Scientist: The target is 3,4-dihydroxy-2-butanone 4-phosphate synthase, an enzyme of riboflavin biosynthesis, and we start from an 88-residue minibinder.

Target sequence: MTLPQMALAIRFGSGIICMCLTKEKCKQLSLPMMVQKNNSKYQTAFTVSIESASGITTGVSAHDRLTTIKTAIQDNAKPTDLNRPGHVFPLRAKSGGVLCRAGHTEAAIDLTKLAGLKPAGVICEVMNDDGSMARMPEILKFSHKYNMPVLVIKDIISYRLSLKQQ

Starting binder: MSEKREKRFREIAEDYVRENKEEYDDEEEYQEMLDSIGENAKEYVEAIDDDEDAEKESVEFAKDFIEKLRESSGGGIPFILPSGDHPI

A model of the two together, with the target as the first chain:
Amino acid sequence: MTLPQMALAIRFGSGIICMCLTKEKCKQLSLPMMVQKNNSKYQTAFTVSIESASGITTGVSAHDRLTTIKTAIQDNAKPTDLNRPGHVFPLRAKSGGVLCRAGHTEAAIDLTKLAGLKPAGVICEVMNDDGSMARMPEILKFSHKYNMPVLVIKDIISYRLSLKQQ
Amino acid sequence: MSEKREKRFREIAEDYVRENKEEYDDEEEYQEMLDSIGENAKEYVEAIDDDEDAEKESVEFAKDFIEKLRESSGGGIPFILPSGDHPI
Repeated sequence: MTLPQMALAIRFGSGIICMCLTKEKCKQLSLPMMVQKNNSKYQTAFTVSIESASGITTGVSAHDRLTTIKTAIQDNAKPTDLNRPGHVFPLRAKSGGVLCRAGHTEAAIDLTKLAGLKPAGVICEVMNDDGSMARMPEILKFSHKYNMPVLVIKDIISYRLSLKQQ
Repeated sequence: MSEKREKRFREIAEDYVRENKEEYDDEEEYQEMLDSIGENAKEYVEAIDDDEDAEKESVEFAKDFIEKLRESSGGGIPFILPSGDHPI
């Protein structure tokens, strides 16, 4: 993820920058759930929000949020590298991934694990100019404009099921 | 037909959870995950193509996507712009 990509997300997306993390990474960073009882509609597993403890000013700029994310994903990151609260919102993926919860948090962790990458992702929901949230037609236009590939969650589910069919 | 696919989905997902029981903090969390699979199975199976050729294309598309992700990321963190069709 680059600084221009972060700036694009903040200006033209929802402005809520979420960071997908595993349960293990949340334990490493001592990130508790934001609330004791999650009664949100989709049970999205927000931890407390975070900010880099150093190298930033207010934590809100594209630079500062990117610095927070880079600090959190380091293999040797410690809980004291982050302040709580902040302007980056970690999401804890369900163990079992998209087979257990078909959400974008789980999709990001599944994809990175399957690709042999560090299990993490950055999510920012896309908002249309009229204030509504982007759906598939708008996402496809965005994908074409910025040359970004598209994958739907059902494809990931089908792929994971095929690994067991053998 | 739907019941057969739903049963198969449950077997695979539940087996994955049982094989990785140590990832759960306690028996309650573990059992809640198994229950969640049962509650969600019909919805998730209905999202999958039931045409065998379409399902094979879906699998190959995901496989190719994952391989390209491995090759292009270079250790970076991916940036995802989700549609509103699924929760985050």

What is the site like?

Colleague: It spans helices, loops and strands, with many hydrophobic side chains and some charged ones. The binder lays three helices against it and runs a long C-terminal tail alongside a target strand. All structures and binding outcomes here are computed by structure prediction, not measured.

Scientist: The first trial is Asn40Asp, in the binder's second helix. What happens?

Colleague: Predicted affinity decreases. Both side chains only graze target Cys100, so the local contacts don't explain it. The replacement adds a negative charge, and elsewhere binder Asp49 loses its salt bridge to target Lys154. The starting design remains the incumbent, the best so far and the basis for the next trial.

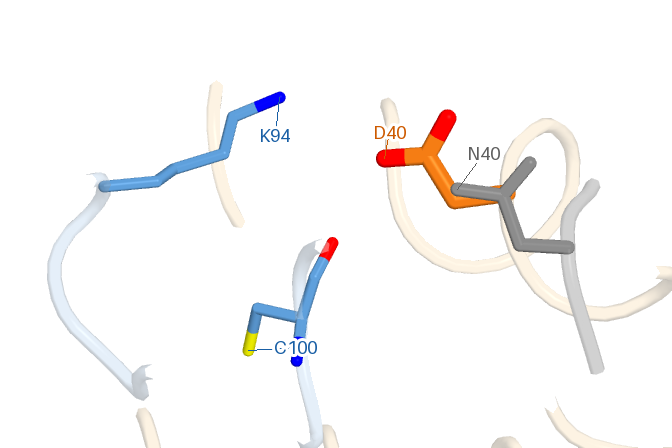
Asn40Asp, with the old side chain in gray, the new one in orange, and target Lys94 and Cys100 in blue. Here and below, any dashes link polar atoms that lie close in one sampled model; the text follows the consensus of the predictions, so the two can differ.

Scientist: What about Ile12His in the first helix, Glu23Val in the following loop and Ala62Leu in the third helix?

Colleague: Together they are expected to reduce affinity, so the incumbent stays. His12 adds target Leu99 to its contacts, Leu62 adds target Ile156, and Val23 keeps the backbone hydrogen bond to target Lys23. However, binder Tyr44 loses its hold on target Arg101 and its hydrogen bond to Ala102. That may outweigh the gains, though no single replacement can be blamed.

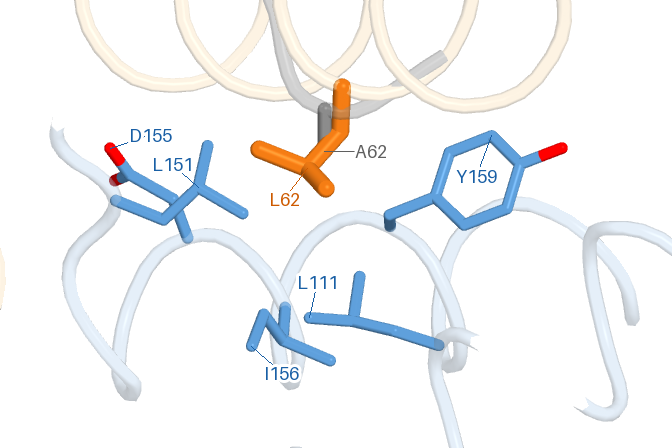
Ala62Leu among target Leu111, Leu151, Asp155, Ile156 and Tyr159.

Scientist: Next are Tyr24His in the first loop, with Phe79Trp and Pro82Tyr in the tail.

Colleague: The modelled interface deteriorates sharply, and none is kept. His24 only skims target Ser95, where tyrosine rested. Position 79 leaves target Met1, Ala9 and Val122 for Leu111. Position 82 leaves target His104, Ile123 and Glu125 for Arg135, Met136 and Ile139, pairing its backbone with Leu151 and Ile153. The larger rings may not fit the tail's original path.

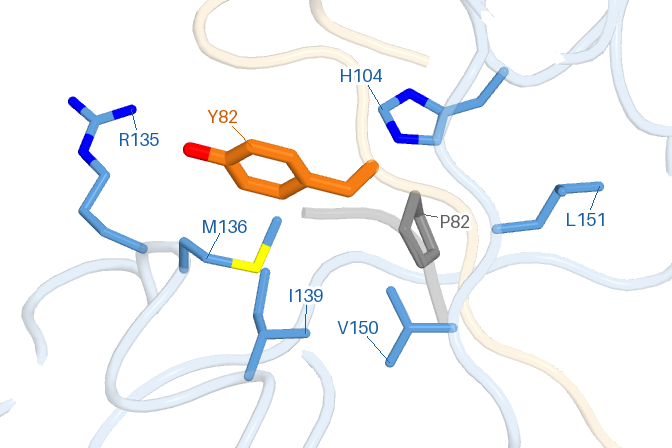
Pro82Tyr near target His104, Arg135, Met136 and Ile139, with the old binder laid onto the new pose.

Scientist: And Tyr44Val alone, in the second helix?

Colleague: It is expected to reduce affinity and is dropped. Tyrosine lies against target Leu99, Arg101 and Ala102 and hydrogen-bonds to the Ala102 backbone. Valine touches Ile157 instead. Short and lacking a hydroxyl, it probably cannot make up for the ring's reach.

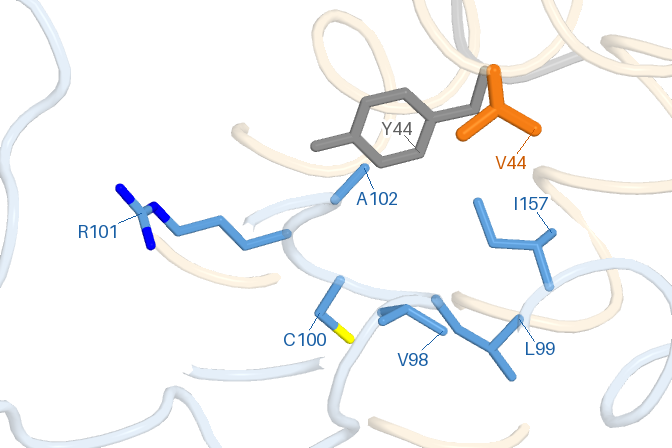
Tyr44Val with target Leu99, Arg101, Ala102 and Ile157.

Scientist: What does Pro78Ser do in the tail?

Colleague: Predicted affinity is about the same, so the incumbent stands. Proline meets target Thr112 and Gly121 and pairs its backbone with Val122, which serine merely brushes. New hydrogen bonds elsewhere, including binder Ser58 to target Lys154, may compensate.

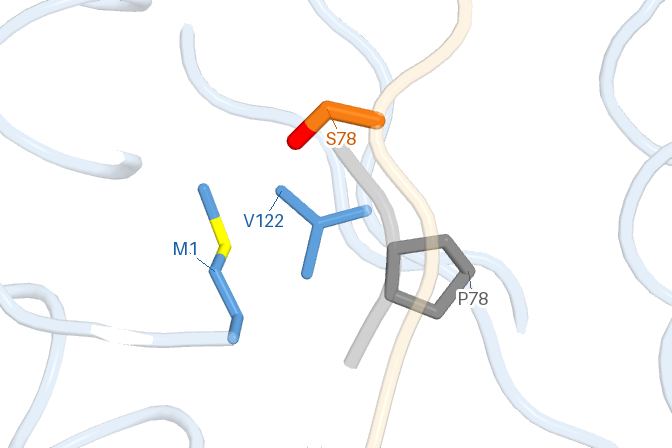
Pro78Ser beside target Met1 and Val122, with the old binder overlaid on the new pose.

Scientist: And its neighbour, Phe79Leu?

Colleague: The modelled interface holds steady, and phenylalanine stays. Leucine preserves the contacts with target Met1, Ala9 and Val122 and adds Gln5. This patch seems content with a hydrophobic side chain that has no ring.

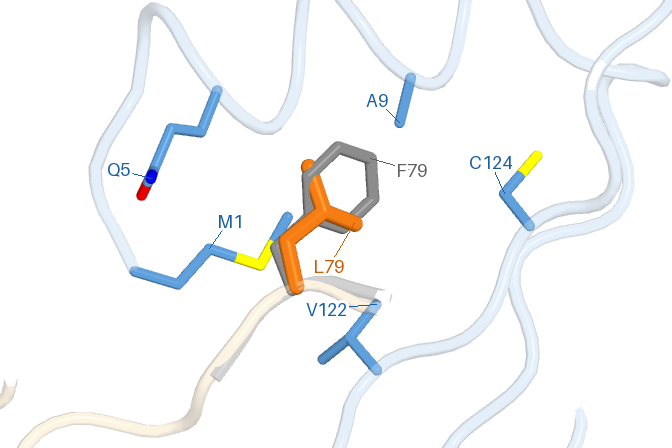
Phe79Leu with target Met1, Gln5, Ala9 and Val122.

Scientist: Farther along the tail, how does His86Val fare?

Colleague: Predicted affinity hardly moves, so it isn't adopted. Valine sits against target His104 and Ile153 as histidine does, and adds a hydrogen bond from its backbone to His104. The binder's imidazole ring appears dispensable.

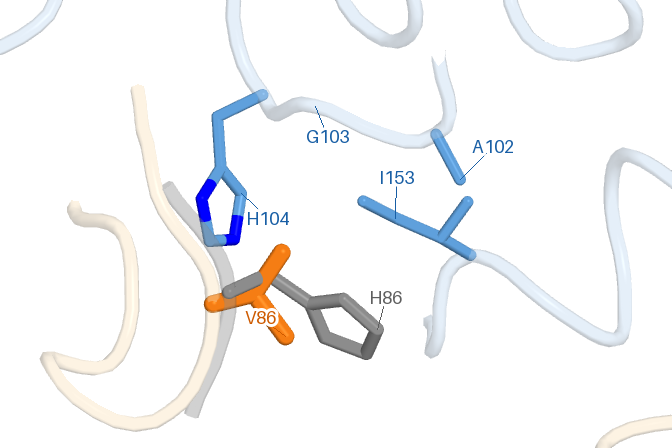
His86Val near target Ala102, Gly103, His104 and Ile153.

Scientist: Suppose the tail takes Phe79Tyr, Leu81Asp and Ser83Asn together.

Colleague: Predicted affinity decreases, and the incumbent remains. Position 81 gives up the hydrophobic target residues Val126, Phe142 and Met148 and hydrogen-bonds to His104. Tyr79 shifts to target Leu111, while Asn83 loses target Arg135 and finds no stable partner. Burying a carboxylate is costly, so Asp81 could be displacing the tail, but this trial doesn't isolate it.

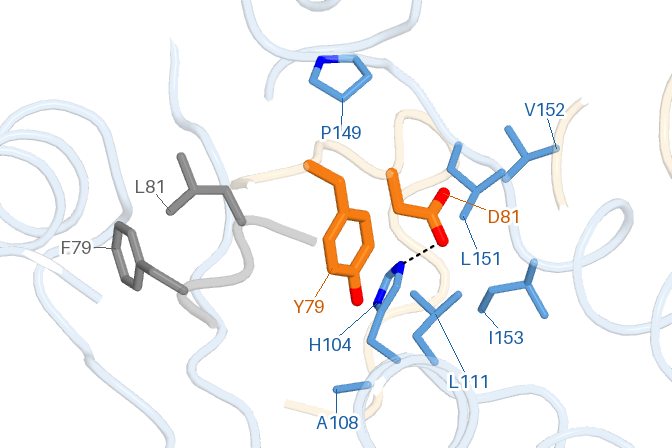
Phe79Tyr and Leu81Asp with target His104, Leu111 and Leu151, the old binder superposed on the new pose.

Scientist: How about Phe9Gln in the first helix, Val59Arg in the third and Leu81Phe in the tail?

Colleague: That set is expected to reduce affinity greatly and is discarded. Gln9 keeps target Leu161 but loses Leu99, and Arg59 keeps target Ser162 but loses Ser158 and Tyr159. Phe81 retains leucine's partners and adds target Ala9. The losses suggest that polar side chains suit these helix positions poorly, although the effects can't be separated.

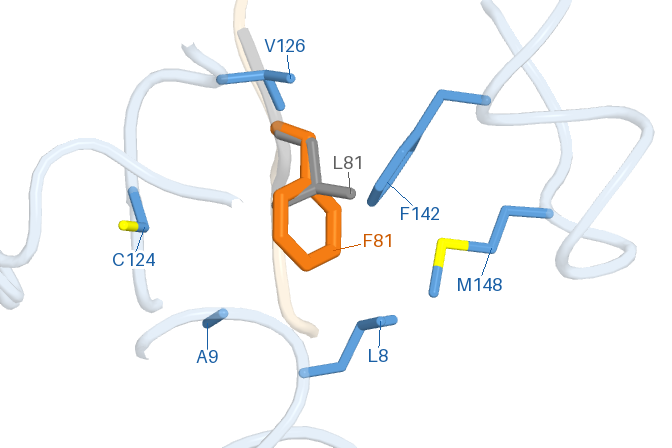
Leu81Phe among target Ala9, Val126, Phe142 and Met148.

Scientist: Then come Tyr44Asn, Asp49Ser in the loop after the second helix, and Leu69Ile in the third helix.

Colleague: The modelled interface deteriorates, so we keep the incumbent. Asn44 hydrogen-bonds to the backbone of target Leu99 but lacks tyrosine's packing. Ser49 forfeits the salt bridge to target Lys154, and Ile69 no longer reaches target Leu117. Any could contribute, and the result agrees with Tyr44Val in suggesting that position 44 benefits from size.

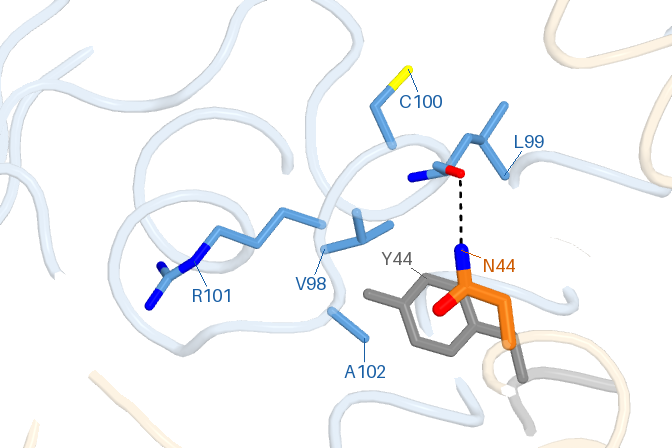
Tyr44Asn beside the target stretch from Val98 to Ala102.

Scientist: What happens at the tail's tip with Ile88Ala?

Colleague: It is expected to leave affinity about the same, and isoleucine stays. Alanine gives up packing with target Thr44, Leu91 and Glu125. Its backbone keeps the hydrogen bond to target Arg101 and adds others to His104 and Thr105, which may balance the loss.

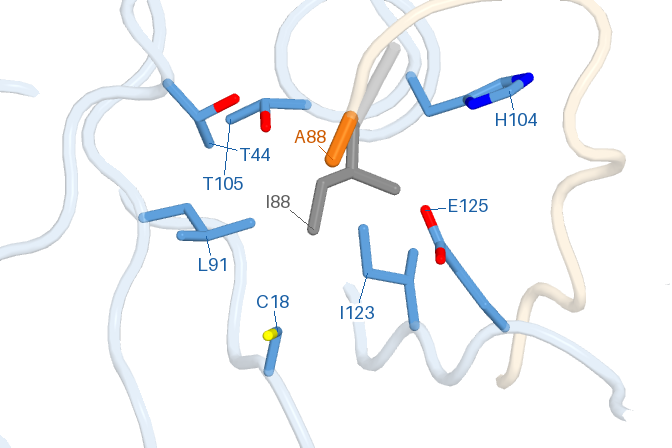
Ile88Ala with target Thr44, Leu91, His104, Thr105 and Glu125.

Scientist: And Met33Gln, in the second helix?

Colleague: Predicted affinity increases, making this the new incumbent. Methionine rests against target Lys94 and Cys100. Glutamine, of similar length, keeps the Cys100 contact and hydrogen-bonds to its backbone, so an amide plausibly suits this target loop better. Binder Asn40 also gains a hydrogen bond to the backbone of target Leu99, while salt bridges from binder Asp25 to target Lys27 and binder Glu29 to target Lys23 disappear.

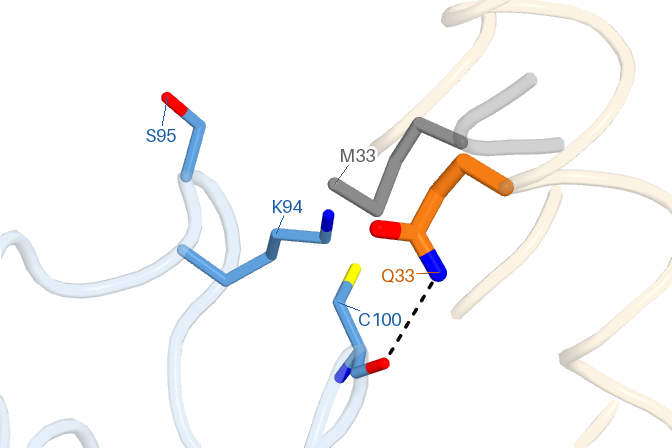
Met33Gln near target Lys94, Ser95 and Cys100.

Scientist: With Gln33 in place, what does Pro82Ala do?

Colleague: Predicted affinity decreases steeply, so proline is retained. Alanine abandons target His104, Ile123 and Glu125 and pairs its backbone with Leu151 and Ile153, as Tyr82 does. Binder Ile77 also loses its backbone bond to target Met1. Proline restricts backbone rotation, which may help set the tail's course.

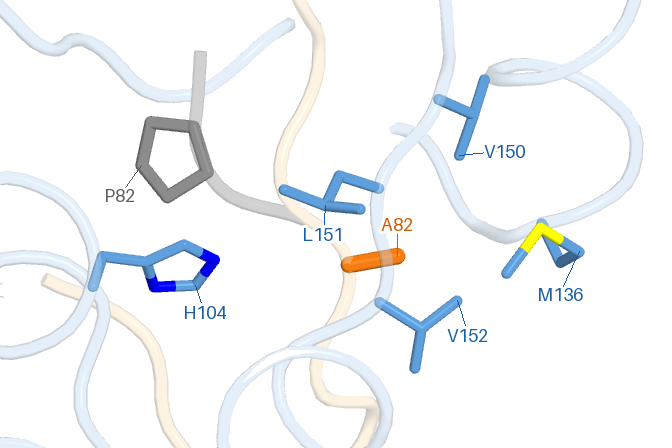
Pro82Ala with target His104, Met136 and Leu151, the old binder laid over the new pose.

Scientist: Next are Phe61Tyr and Leu69Ile in the third helix, with Pro87Tyr in the tail.

Colleague: They are expected to reduce affinity, and the Gln33 incumbent stays. Tyr61 keeps target Leu151 and adds a hydrogen bond to the Val150 backbone, but Ile69 loses target Ala115 and Leu117. Pro87 touches target Tyr42 and bonds to His104 through its backbone, whereas Tyr87 makes only glancing contacts. Losing that anchor is a plausible cause, though not an isolated one.

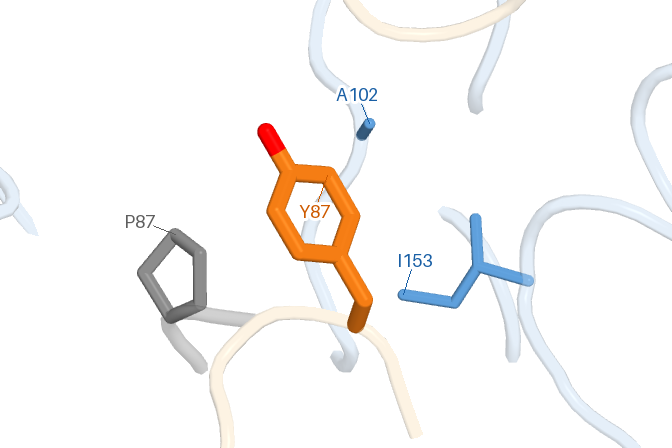
Pro87Tyr near target Ala102 and Ile153, with the old binder superposed on the new pose.

Scientist: What about Asn40Leu in the second helix, with Lys63Leu and Phe65Tyr in the third?

Colleague: The modelled interface improves, and all three join Gln33 in the incumbent. Leu40 trades hydrogen bonds to the backbone of target Leu99 and Cys100 for packing against Cys100. Leu63 meets target Tyr159 as lysine does, and Tyr65 keeps target Leu111, Pro149 and Leu151 but loses Val150. In the tail, binder Phe79 gains target Met148 and binder Ile80 gains target Leu151. The leucines may offer better nonpolar surfaces, but the credit belongs to the set.

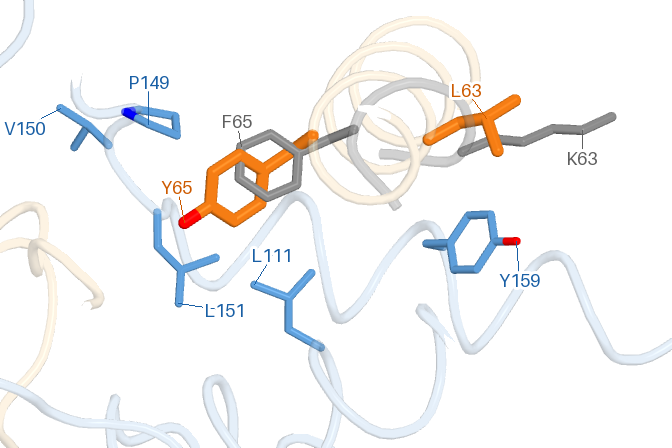
Phe65Tyr and Lys63Leu with target Leu111, Pro149, Val150, Leu151 and Tyr159.

Scientist: And Ile48Val, just after the second helix, with Pro78Ile and Pro82Ala in the tail?

Colleague: Predicted affinity decreases, so they are not kept. Val48 has only faint contact with target Lys154, which isoleucine reaches. Ile78 loses target Gly121 but still pairs with Val122. This time Ala82 stays by target His104 and Ile123, bonding to the backbones of Cys124 and Val126, so alanine doesn't always reroute the tail. Binder Ser58 and Ala62 lose packing with target Asp155, so some of the cost may lie in the third helix.

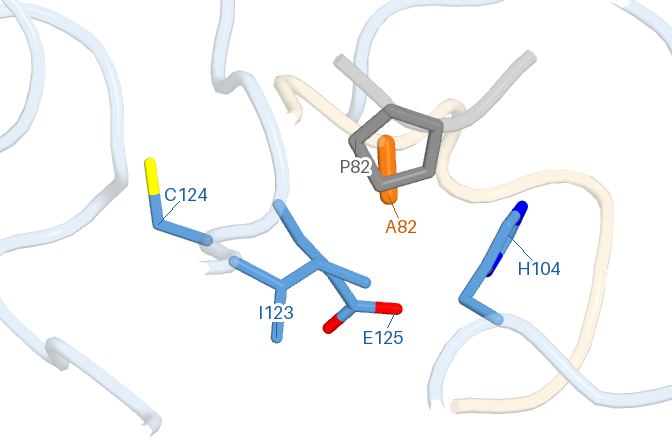
Pro82Ala among target His104, Ile123, Cys124 and Glu125.

Scientist: Which design is best overall?

Colleague: The one carrying Met33Gln, Asn40Leu, Lys63Leu and Phe65Tyr. Together they are expected to enhance affinity greatly over the start, and the interface is predicted with confidence.

Final binder: MSEKREKRFREIAEDYVRENKEEYDDEEEYQEQLDSIGELAKEYVEAIDDDEDAEKESVEFALDYIEKLRESSGGGIPFILPSGDHPI

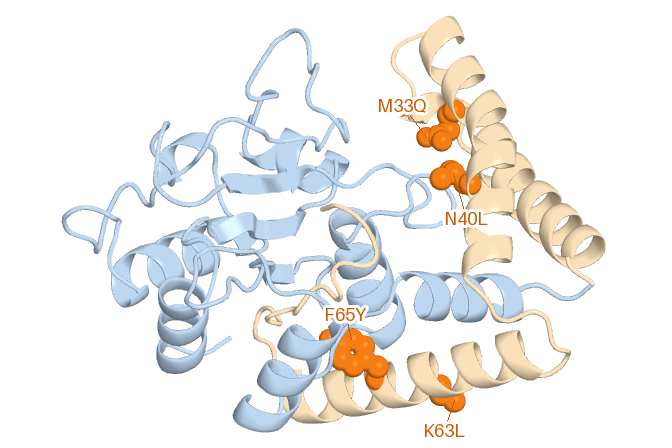
The final complex, with the target in pale blue, the binder in pale orange and the side chains that differ from the start as orange spheres.

Scientist: So what does this target want from a binder?

Colleague: The predictions favor broad hydrophobic contact from the helices: binder Phe9 against target Leu99, Ile157 and Leu161, binder Val59 and Leu63 against target Tyr159, and binder Tyr65, Ile66 and Leu69 around target Leu111. Near target Cys100, they favor a hydrogen-bonding amide at binder position 33, with leucine at 40 supported only in combination. They prefer tyrosine to smaller side chains at 44, although in the final model its partners have become target Lys154, Ile157, Ser158 and Leu161.

In the tail, they favor backbone pairing with target Val122 and His104, hydrophobic side chains at binder positions 79 and 81, and proline at 82 and possibly 87. Ser78, Leu79, Val86 and Ala88 are each tolerated without predicted gain. The clearest things to avoid are Asp40, Val44 and Ala82. On the weaker evidence of combined replacements, the predictions also disfavor polar side chains at 9 and 59, a charge at 81, isoleucine at 69, and larger rings at 79, 82 and 87.